Scientist: A histidine sits in a loop between helices at this site on the MerR-type helix-turn-helix domain of HspR, a putative heat shock protein from Streptomyces coelicolor. The binder is an antibody Fv.

The target is: VYVISVAAQLSGLHPQTLRQYDRLGLVSPDRTAGRGRRYSARDIELLRQVQQLSQDEGINLAGIKRIIEL

The starting design is: VH: EVQLLESGGGLVQPGGSLRLSCAASGFTFSSYSMSWVRQAPGKGLEWVSSILTSSDNTYYADSVKGRFTISRDNSKNTLYLQMNSLRAEDTAVYYCARDPFYDGDGGSEEYVWGQGTTVTVSS VL: QAVLTQPASLSASPGASASLTCTLRSGINVGDYDIYWYQQKPGSPPQYLLRYESDSYKQQGSGVPSRFSGSKDASANAGILLISGLQSEDEADYYCMILLNNLWVFGGGTKLTVL

The two are predicted to dock like this:
Amino acid sequence: VYVISVAAQLSGLHPQTLRQYDRLGLVSPDRTAGRGRRYSARDIELLRQVQQLSQDEGINLAGIKRIIEL
Amino acid sequence: EVQLLESGGGLVQPGGSLRLSCAASGFTFSSYSMSWVRQAPGKGLEWVSSILTSSDNTYYADSVKGRFTISRDNSKNTLYLQMNSLRAEDTAVYYCARDPFYDGDGGSEEYVWGQGTTVTVSS
Amino acid sequence: QAVLTQPASLSASPGASASLTCTLRSGINVGDYDIYWYQQKPGSPPQYLLRYESDSYKQQGSGVPSRFSGSKDASANAGILLISGLQSEDEADYYCMILLNNLWVFGGGTKLTVL
């Protein structure tokens, strides 16, 4: 698992974007043990997928959330 | 006390180059994303570039892509902006900024600004 | 289409309230974003005022008086900076900012005049 600063580096996203995605339920990392956000390798893949949909295809965040829920 | 001090501004001809520096102190520099923001005389604020905690993750405004390069040296607590192929519209005060960072573990959410350094591009 | 739109100027009387708006482009929902606010006085760098996402997720800048507050108007798709009890030193330029697709974006700024 990865802390938010490492997850941001691995996904190429700003840490504030990772917080936004968590609050919106797009990519919600584990917070077990109250130590802050912990991102899995699957979470990193989802972050890259969300970035691609947002940047490359211009889909708004609500639309992206529906796509990744399918 | 968080402090950001820009330097390297000056007068340069169109097509010229300048390198801006920002000396940081009072916080763990390597833990924060950093940005350059500029303001042309009498105009508003314009974001120019950001760099994450690793030098591999850099972002640029369309107006500067291919001409400006942001970098950092975490061992020297210093942020840089290499500006090439300068144009008259690049004339501005350039501010160094520490990006907000908050993850619920006590990180700072305050966006902190330096005092600025003036770049003038004129024949 | 500007990402963030602010009125160019606003006037209000000492002791009154000013409501400064920051409207997001259609297709970008204000409910999804942290709205950052900055004050800038002539000859000085901008200074952070506050960040607002919701009443449960907001932050006042260090030393910023409580008469500065943030909110959102969902029907107008706008962030709001409210300044109550206006004082002459509140005369300044005010900028909003969001993080959109890894890019920071500023509004054009509002010049607040206290008359």
């Amino acid at each position: 698992v990865y802390v938010i600063s490492v997850a941001a580096q691995l996904s190429g996203l700003h840490p504030q974007t990772l917080r936004q995605y968590d609050r919106l339920g797009l990519v919600s990392p584990d917070r077990t043990a109250g130590r802050g956000r912990r991102y899995s390798a699957r979470d990193i893949e989802l972050l890259r997928q969300v970035q691609q949909l947002s940047q490359d295809e211009g889909i708004n965040l609500a639309g992206i959330k529906r796509i990744i829920e399918l | 006390e968080v402090q950001l001090l820009e330097s390297g501004g000056g007068l340069v001809q169109p097509g010229g180059s300048l390198r801006l520096s920002c000396a940081a102190s009072g916080f763990t520099f390597s833990s924060y994303s950093m940005s350059w923001v500029r303001q042309a005389p009498g105009k508003g604020l314009e974001w120019v570039s950001s760099i994450l905690t690793s030098s591999d993750n850099t972002y640029y405004a369309d107006s500067v892509k291919g001409r400006f390069t942001i970098s950092r040296d975490n061992s020297k607590n210093t942020l840089y902006l290499q500006m090439n192929s300068l144009r008259a519209e690049d004339t501005a005060v350039y501010y160094c900024a520490r990006d907000p960072f908050y993850d619920g573990d006590g990180g700072s959410e305050e966006y902190v600004w330096g005092q600025g350094t003036t770049v003038t591009v004129s024949s | 289409q500007a990402v963030l739109t602010q009125p160019a100027s606003l006037s209000a009387s000492p002791g009154a309230s000013a409501s400064l708006t920051c409207t997001l482009r259609s297709g970008i929902n204000v409910g999804d974003y942290d709205i950052y606010w900055y004050q800038q006085k002539p000859g000085s760098p901008p200074q952070y005022l506050l960040r607002y996402e919701s009443d449960s997720y907001k932050q006042q800048g260090s030393g910023v008086p409580s008469r500065f507050s943030g909110s959102k108007d969902a029907s107008a798709n706008a962030g709001i900076l409210l300044i109550s009890g206006l004082q002459s030193e509140d005369e300044a330029d005010y900028y909003c900012m969001i993080l959109l697709n890894n890019l920071w974006v500023f509004g054009g700024g509002t010049k607040l005049t206290v008359l």

Colleague: That is H14. The structures and outcomes here are all computed, with nothing measured by experiment. Numbering runs sequentially along each chain. Binder residues carry HC or LC, for heavy or light chain; the rest are the target's. Each variant builds on, and is compared with, the best design so far, the incumbent.

Scientist: What does P to G at position 100 in HC CDR3 do?

Colleague: It ranks about level and is not kept. Glycine gives up most of proline's contact with Q16, and the salt bridge from LC D34 to R23 disappears. New bonds from HC D103 to R31, G36 and R37 may compensate.

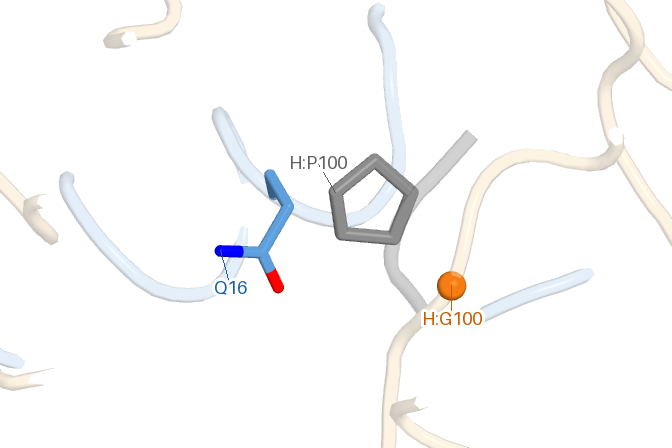
HC P to G at position 100 beside Q16, with the old side chain gray, the new orange and the target blue. Throughout, dashed lines are the polar contacts of just the one model drawn; only those that persist from model to model count as bonds in the text.

Scientist: And Y to L at position 36 in LC CDR1?

Colleague: Probably lower. Tyrosine only grazes Q16, and leucine makes no lasting contact. The cost may be indirect, since HC S33 and HC D99 stop packing against H14.

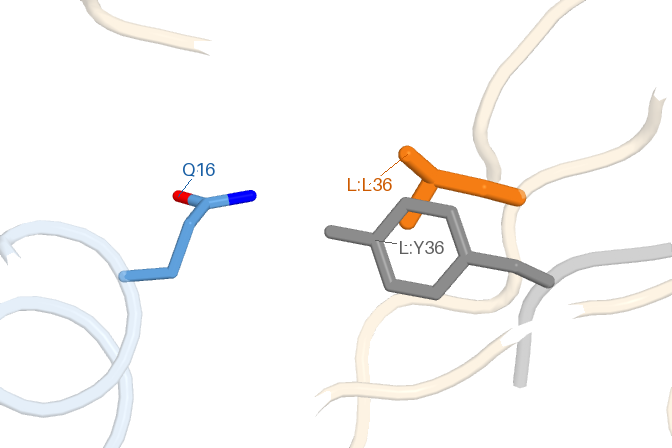
LC Y to L at position 36, with Q16.

Scientist: What about N to Q at position 57 in HC CDR2?

Colleague: That ranks lower. Glutamine keeps the hydrogen bond to Q9's backbone and adds packing there, but HC T53 loses its bond to Q9. The longer amide may disturb its neighbours.

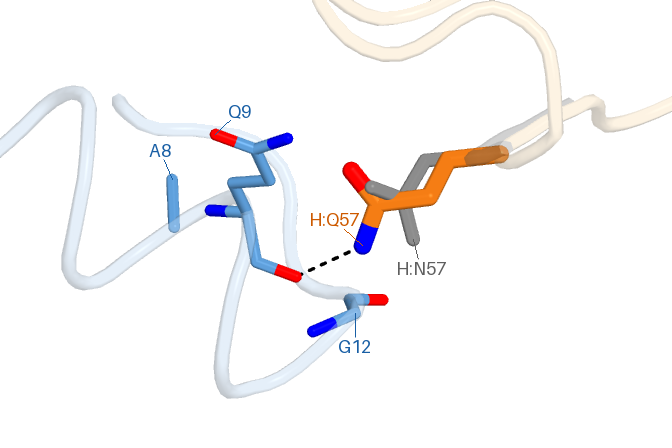
HC N to Q at position 57, with A8, Q9 and G12.

Scientist: Suppose HC takes T to N at position 53, Y to H at 59 and F to I at 101.

Colleague: The combination probably ranks lower. HC N53 still bonds to Q9, but HC H59 loses tyrosine's bond to the G12 backbone, and HC I101 touches P15 without reaching I4 as phenylalanine does. No single substitution can be blamed.

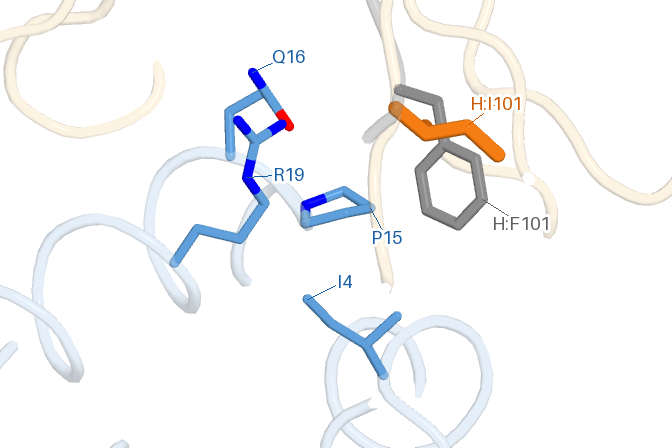
HC F to I at position 101, with I4, P15, Q16 and R19.

Scientist: How does N to A at position 102 in LC CDR3 fare?

Colleague: It ranks far lower. Asparagine hydrogen-bonds to the backbone of G12 and H14 and rests against L13. Alanine's side chain cannot form such bonds, a plausible cause, though the variant's placement is too uncertain to read contacts from.

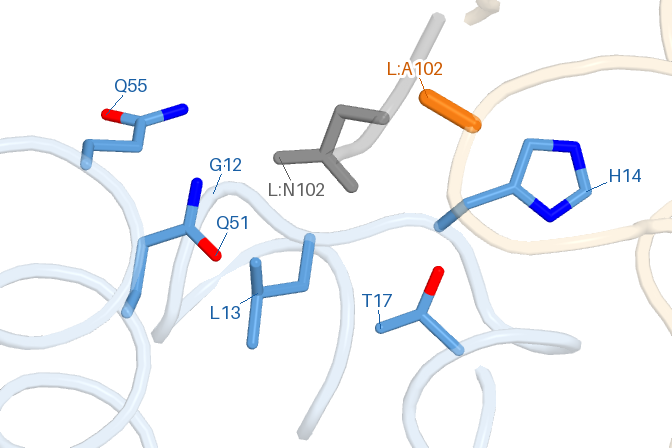
LC N to A at position 102, with G12, L13 and H14.

Scientist: And N to D at LC position 102, alongside HC S to T at 54 and P to G at 100?

Colleague: Lower. Aspartate bonds to T17 and Q55 instead of the loop backbone, perhaps because it lacks asparagine's donor group. HC T54 stays against Q9, HC G100 leaves Q16, and HC D99 loses its bond to H14, so other causes are possible.

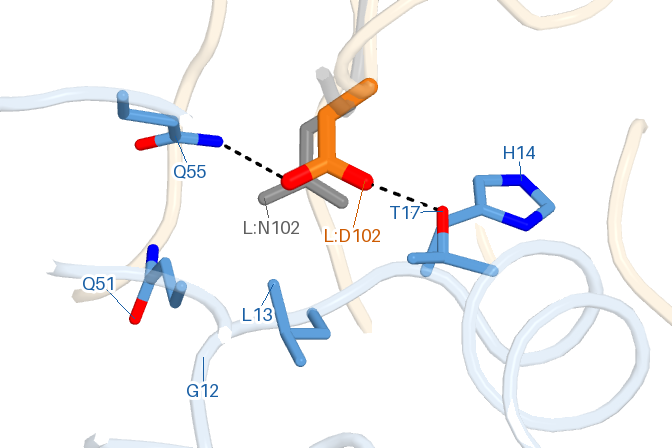
LC N to D at position 102, with G12, H14, T17 and Q55.

Scientist: What of N to Y at LC position 102, alone?

Colleague: This also ranks lower, with no reliable placement on the target. Taken together, these variants suggest that the loop's backbone suits a compact, neutral amide.

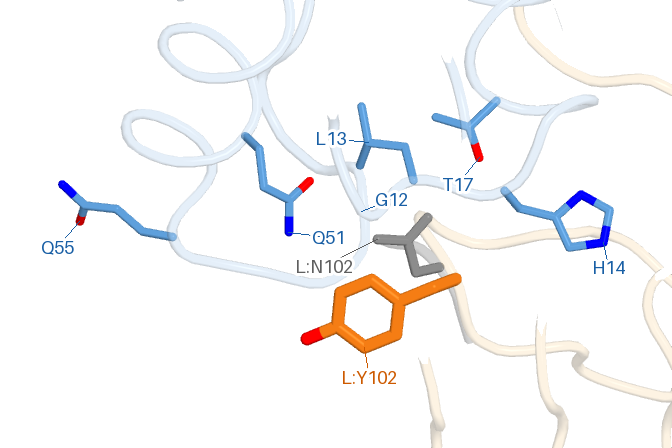
LC N to Y at position 102, with G12, L13 and H14.

Scientist: What happens with S to Y at position 54 in HC CDR2?

Colleague: The rank hardly moves, so serine stays. Tyrosine keeps the packing against Q9 and adds a bond through its own backbone, but HC T53 loses its bond to Q9, apparently an even trade.

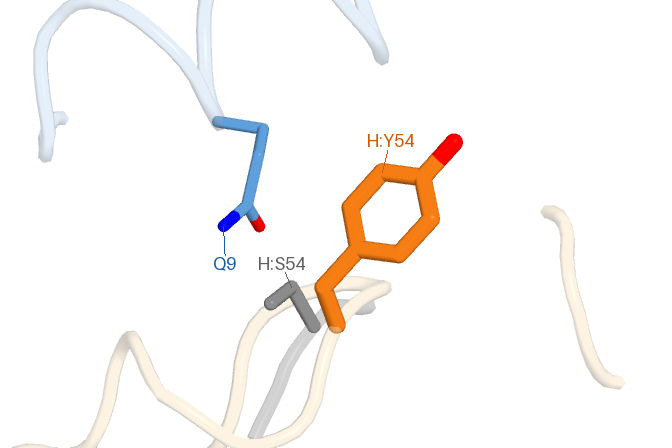
HC S to Y at position 54, with Q9.

Scientist: Consider HC S to G at position 54 and D to S at 105, with LC Y to K at 33.

Colleague: That probably ranks lower. HC S105 bonds to the G34 backbone, where aspartate only brushes R35 and G36. However, HC G54 and LC K33 largely surrender the packing against Q9 and Q20 respectively, which may outweigh that gain.

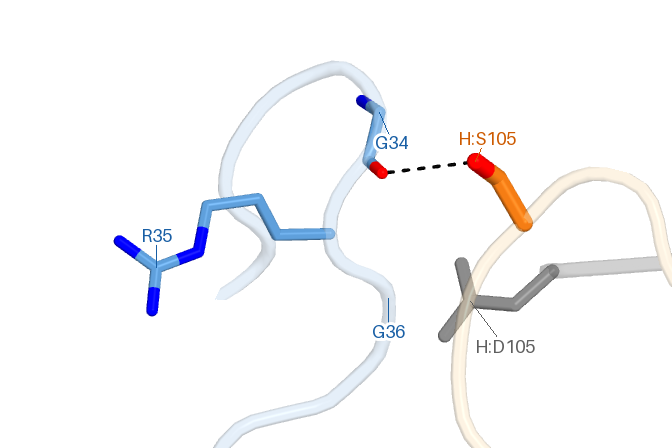
HC D to S at position 105, with G34, R35 and G36.

Scientist: And in HC, L to F at position 52, N to R at 57 and D to R at 105?

Colleague: Probably lower as well. HC F52 adds L13 to its H14 contact, HC R57 retains the Q9 backbone bond, and HC R105 reaches G34. HC S33 and HC S54 lose their packing, but the contacts offer no clear explanation.

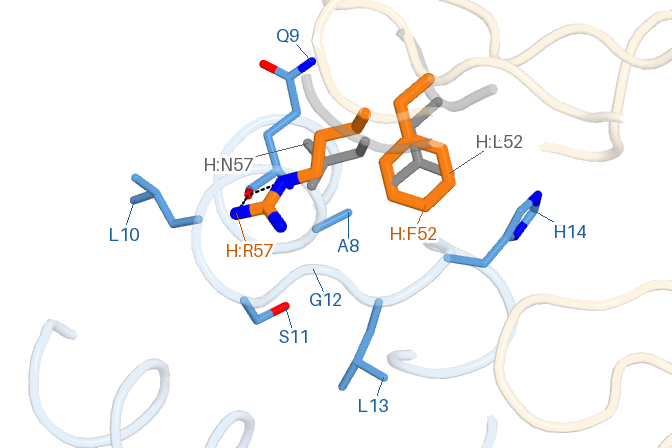
HC L to F at position 52 and N to R at 57, with A8 through H14.

Scientist: What about N to M at position 101 in LC CDR3?

Colleague: It ranks higher and becomes the incumbent. Asparagine hydrogen-bonds to the target's S54; methionine lies against that serine, L13 and Q51, while its backbone bonds to T17. A long, flexible, nonpolar side chain seems to fill this patch better.

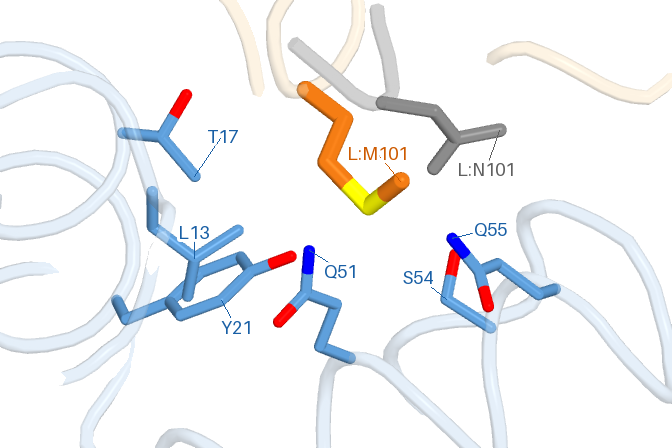
LC N to M at position 101, with the target's L13, T17, Q51 and S54.

Scientist: How about N to Y at HC position 57 with E to N at LC position 53?

Colleague: It roughly ties, and neither is kept. HC Y57 firms up a faint contact with G12, while LC N53, like glutamate, only skims R23. Gains and losses elsewhere may cancel.

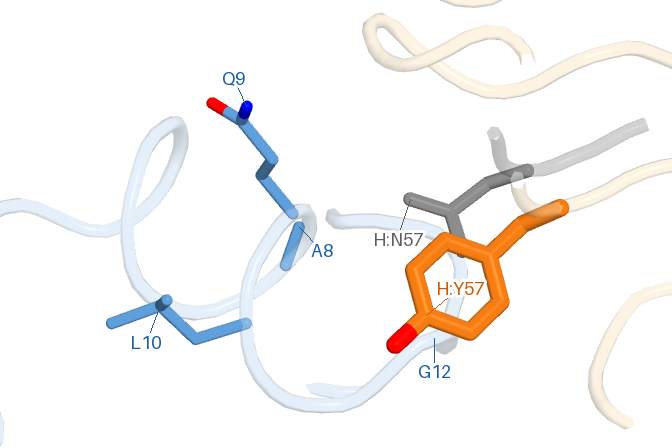
HC N to Y at position 57, with A8, Q9, L10 and G12.

Scientist: And S to N at HC position 54?

Colleague: The rank is essentially unchanged, so the incumbent stands. Asparagine keeps the packing and adds a hydrogen bond to Q9. Such bonds often gain little, since they replace bonds to water.

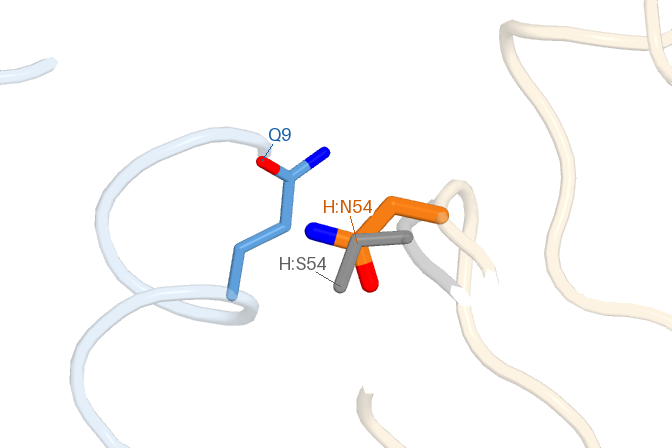
HC S to N at position 54, with Q9.

Scientist: What comes of HC D to E at position 99, with LC E to W at 53 and L to R at 103?

Colleague: It ranks slightly higher, and all three carry forward. In CDR2, LC W53 lies against R23 and L24, a surface glutamate scarcely reaches. HC E99 keeps the bond to H14 but loses the packing, and LC position 103 has no steady contact either way. The binder also shifts on the target, so credit cannot be assigned.

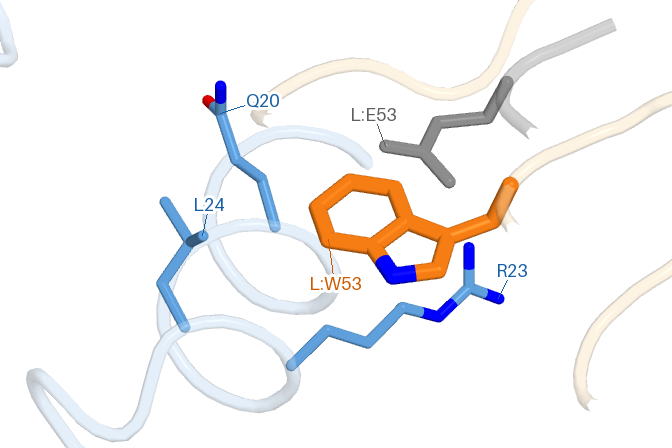
LC E to W at position 53, with Q20, R23 and L24.

Scientist: And L to M at HC position 52 with L to I at LC position 99?

Colleague: The pair ranks slightly higher and joins the incumbent. HC M52 keeps P15 but releases H14; LC I99, in CDR3, keeps H14 and Q16 but releases T17. The benefit may lie elsewhere, as in LC W53 now reaching Q20.

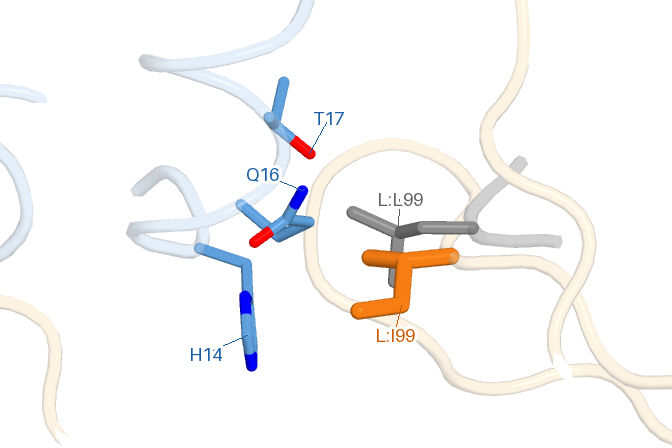
LC L to I at position 99, with H14, Q16 and T17.

Scientist: What does W to E at LC position 53 do?

Colleague: It ranks far lower, so tryptophan stays. Glutamate still touches R23 and even forms a salt bridge with it, but loses Q20 and L24. This isolated substitution suggests that a broad ring covering the helix matters more here than pairing charges.

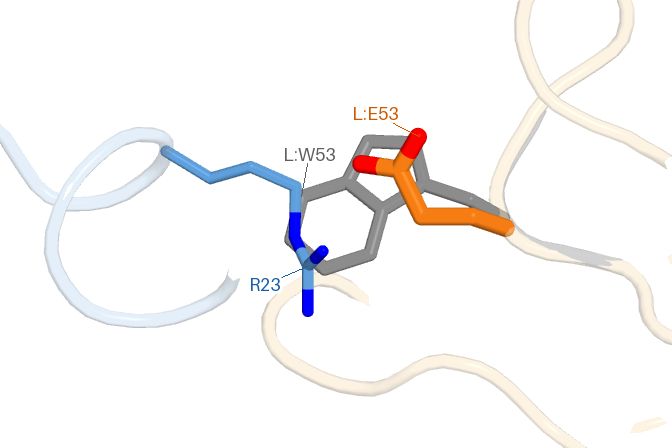
LC W to E at position 53 beside R23, with the old binder overlaid on the new pose.

Scientist: Which design is best overall?

Colleague: The one carrying HC M52, HC E99, LC W53, LC I99, LC M101 and LC R103. It ranks far higher than the start, with moderate confidence in its predicted interface.

Its sequence is: VH: EVQLLESGGGLVQPGGSLRLSCAASGFTFSSYSMSWVRQAPGKGLEWVSSIMTSSDNTYYADSVKGRFTISRDNSKNTLYLQMNSLRAEDTAVYYCAREPFYDGDGGSEEYVWGQGTTVTVSS VL: QAVLTQPASLSASPGASASLTCTLRSGINVGDYDIYWYQQKPGSPPQYLLRYWSDSYKQQGSGVPSRFSGSKDASANAGILLISGLQSEDEADYYCMIILMNRWVFGGGTKLTVL

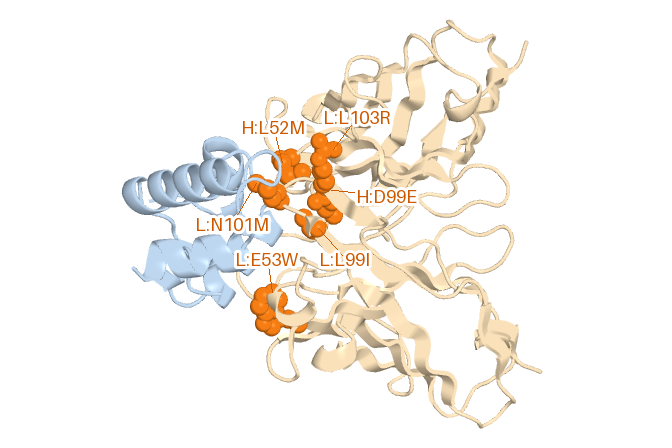
The final complex, with the target pale blue, the binder pale orange and side chains that differ from the start as orange spheres.

Scientist: So what does this target want from a binder?

Colleague: The predictions favor a large aromatic at LC position 53 across Q20, R23 and L24, a flexible nonpolar side chain at LC position 101 against the target's L13, Q51 and S54, and asparagine at LC position 102 for the loop backbone at G12. The best design also keeps an acid at HC position 99 bonded to H14, with nonpolar residues at HC position 52 and LC position 99 nearby, though no variant isolates these.

The predictions argue against alanine, tyrosine and probably aspartate at LC position 102, glutamine at HC position 57, and probably leucine at LC position 36. They give little reward for extra hydrogen bonds to Q9, and they strongly disfavor trading the tryptophan's coverage for a salt bridge to R23.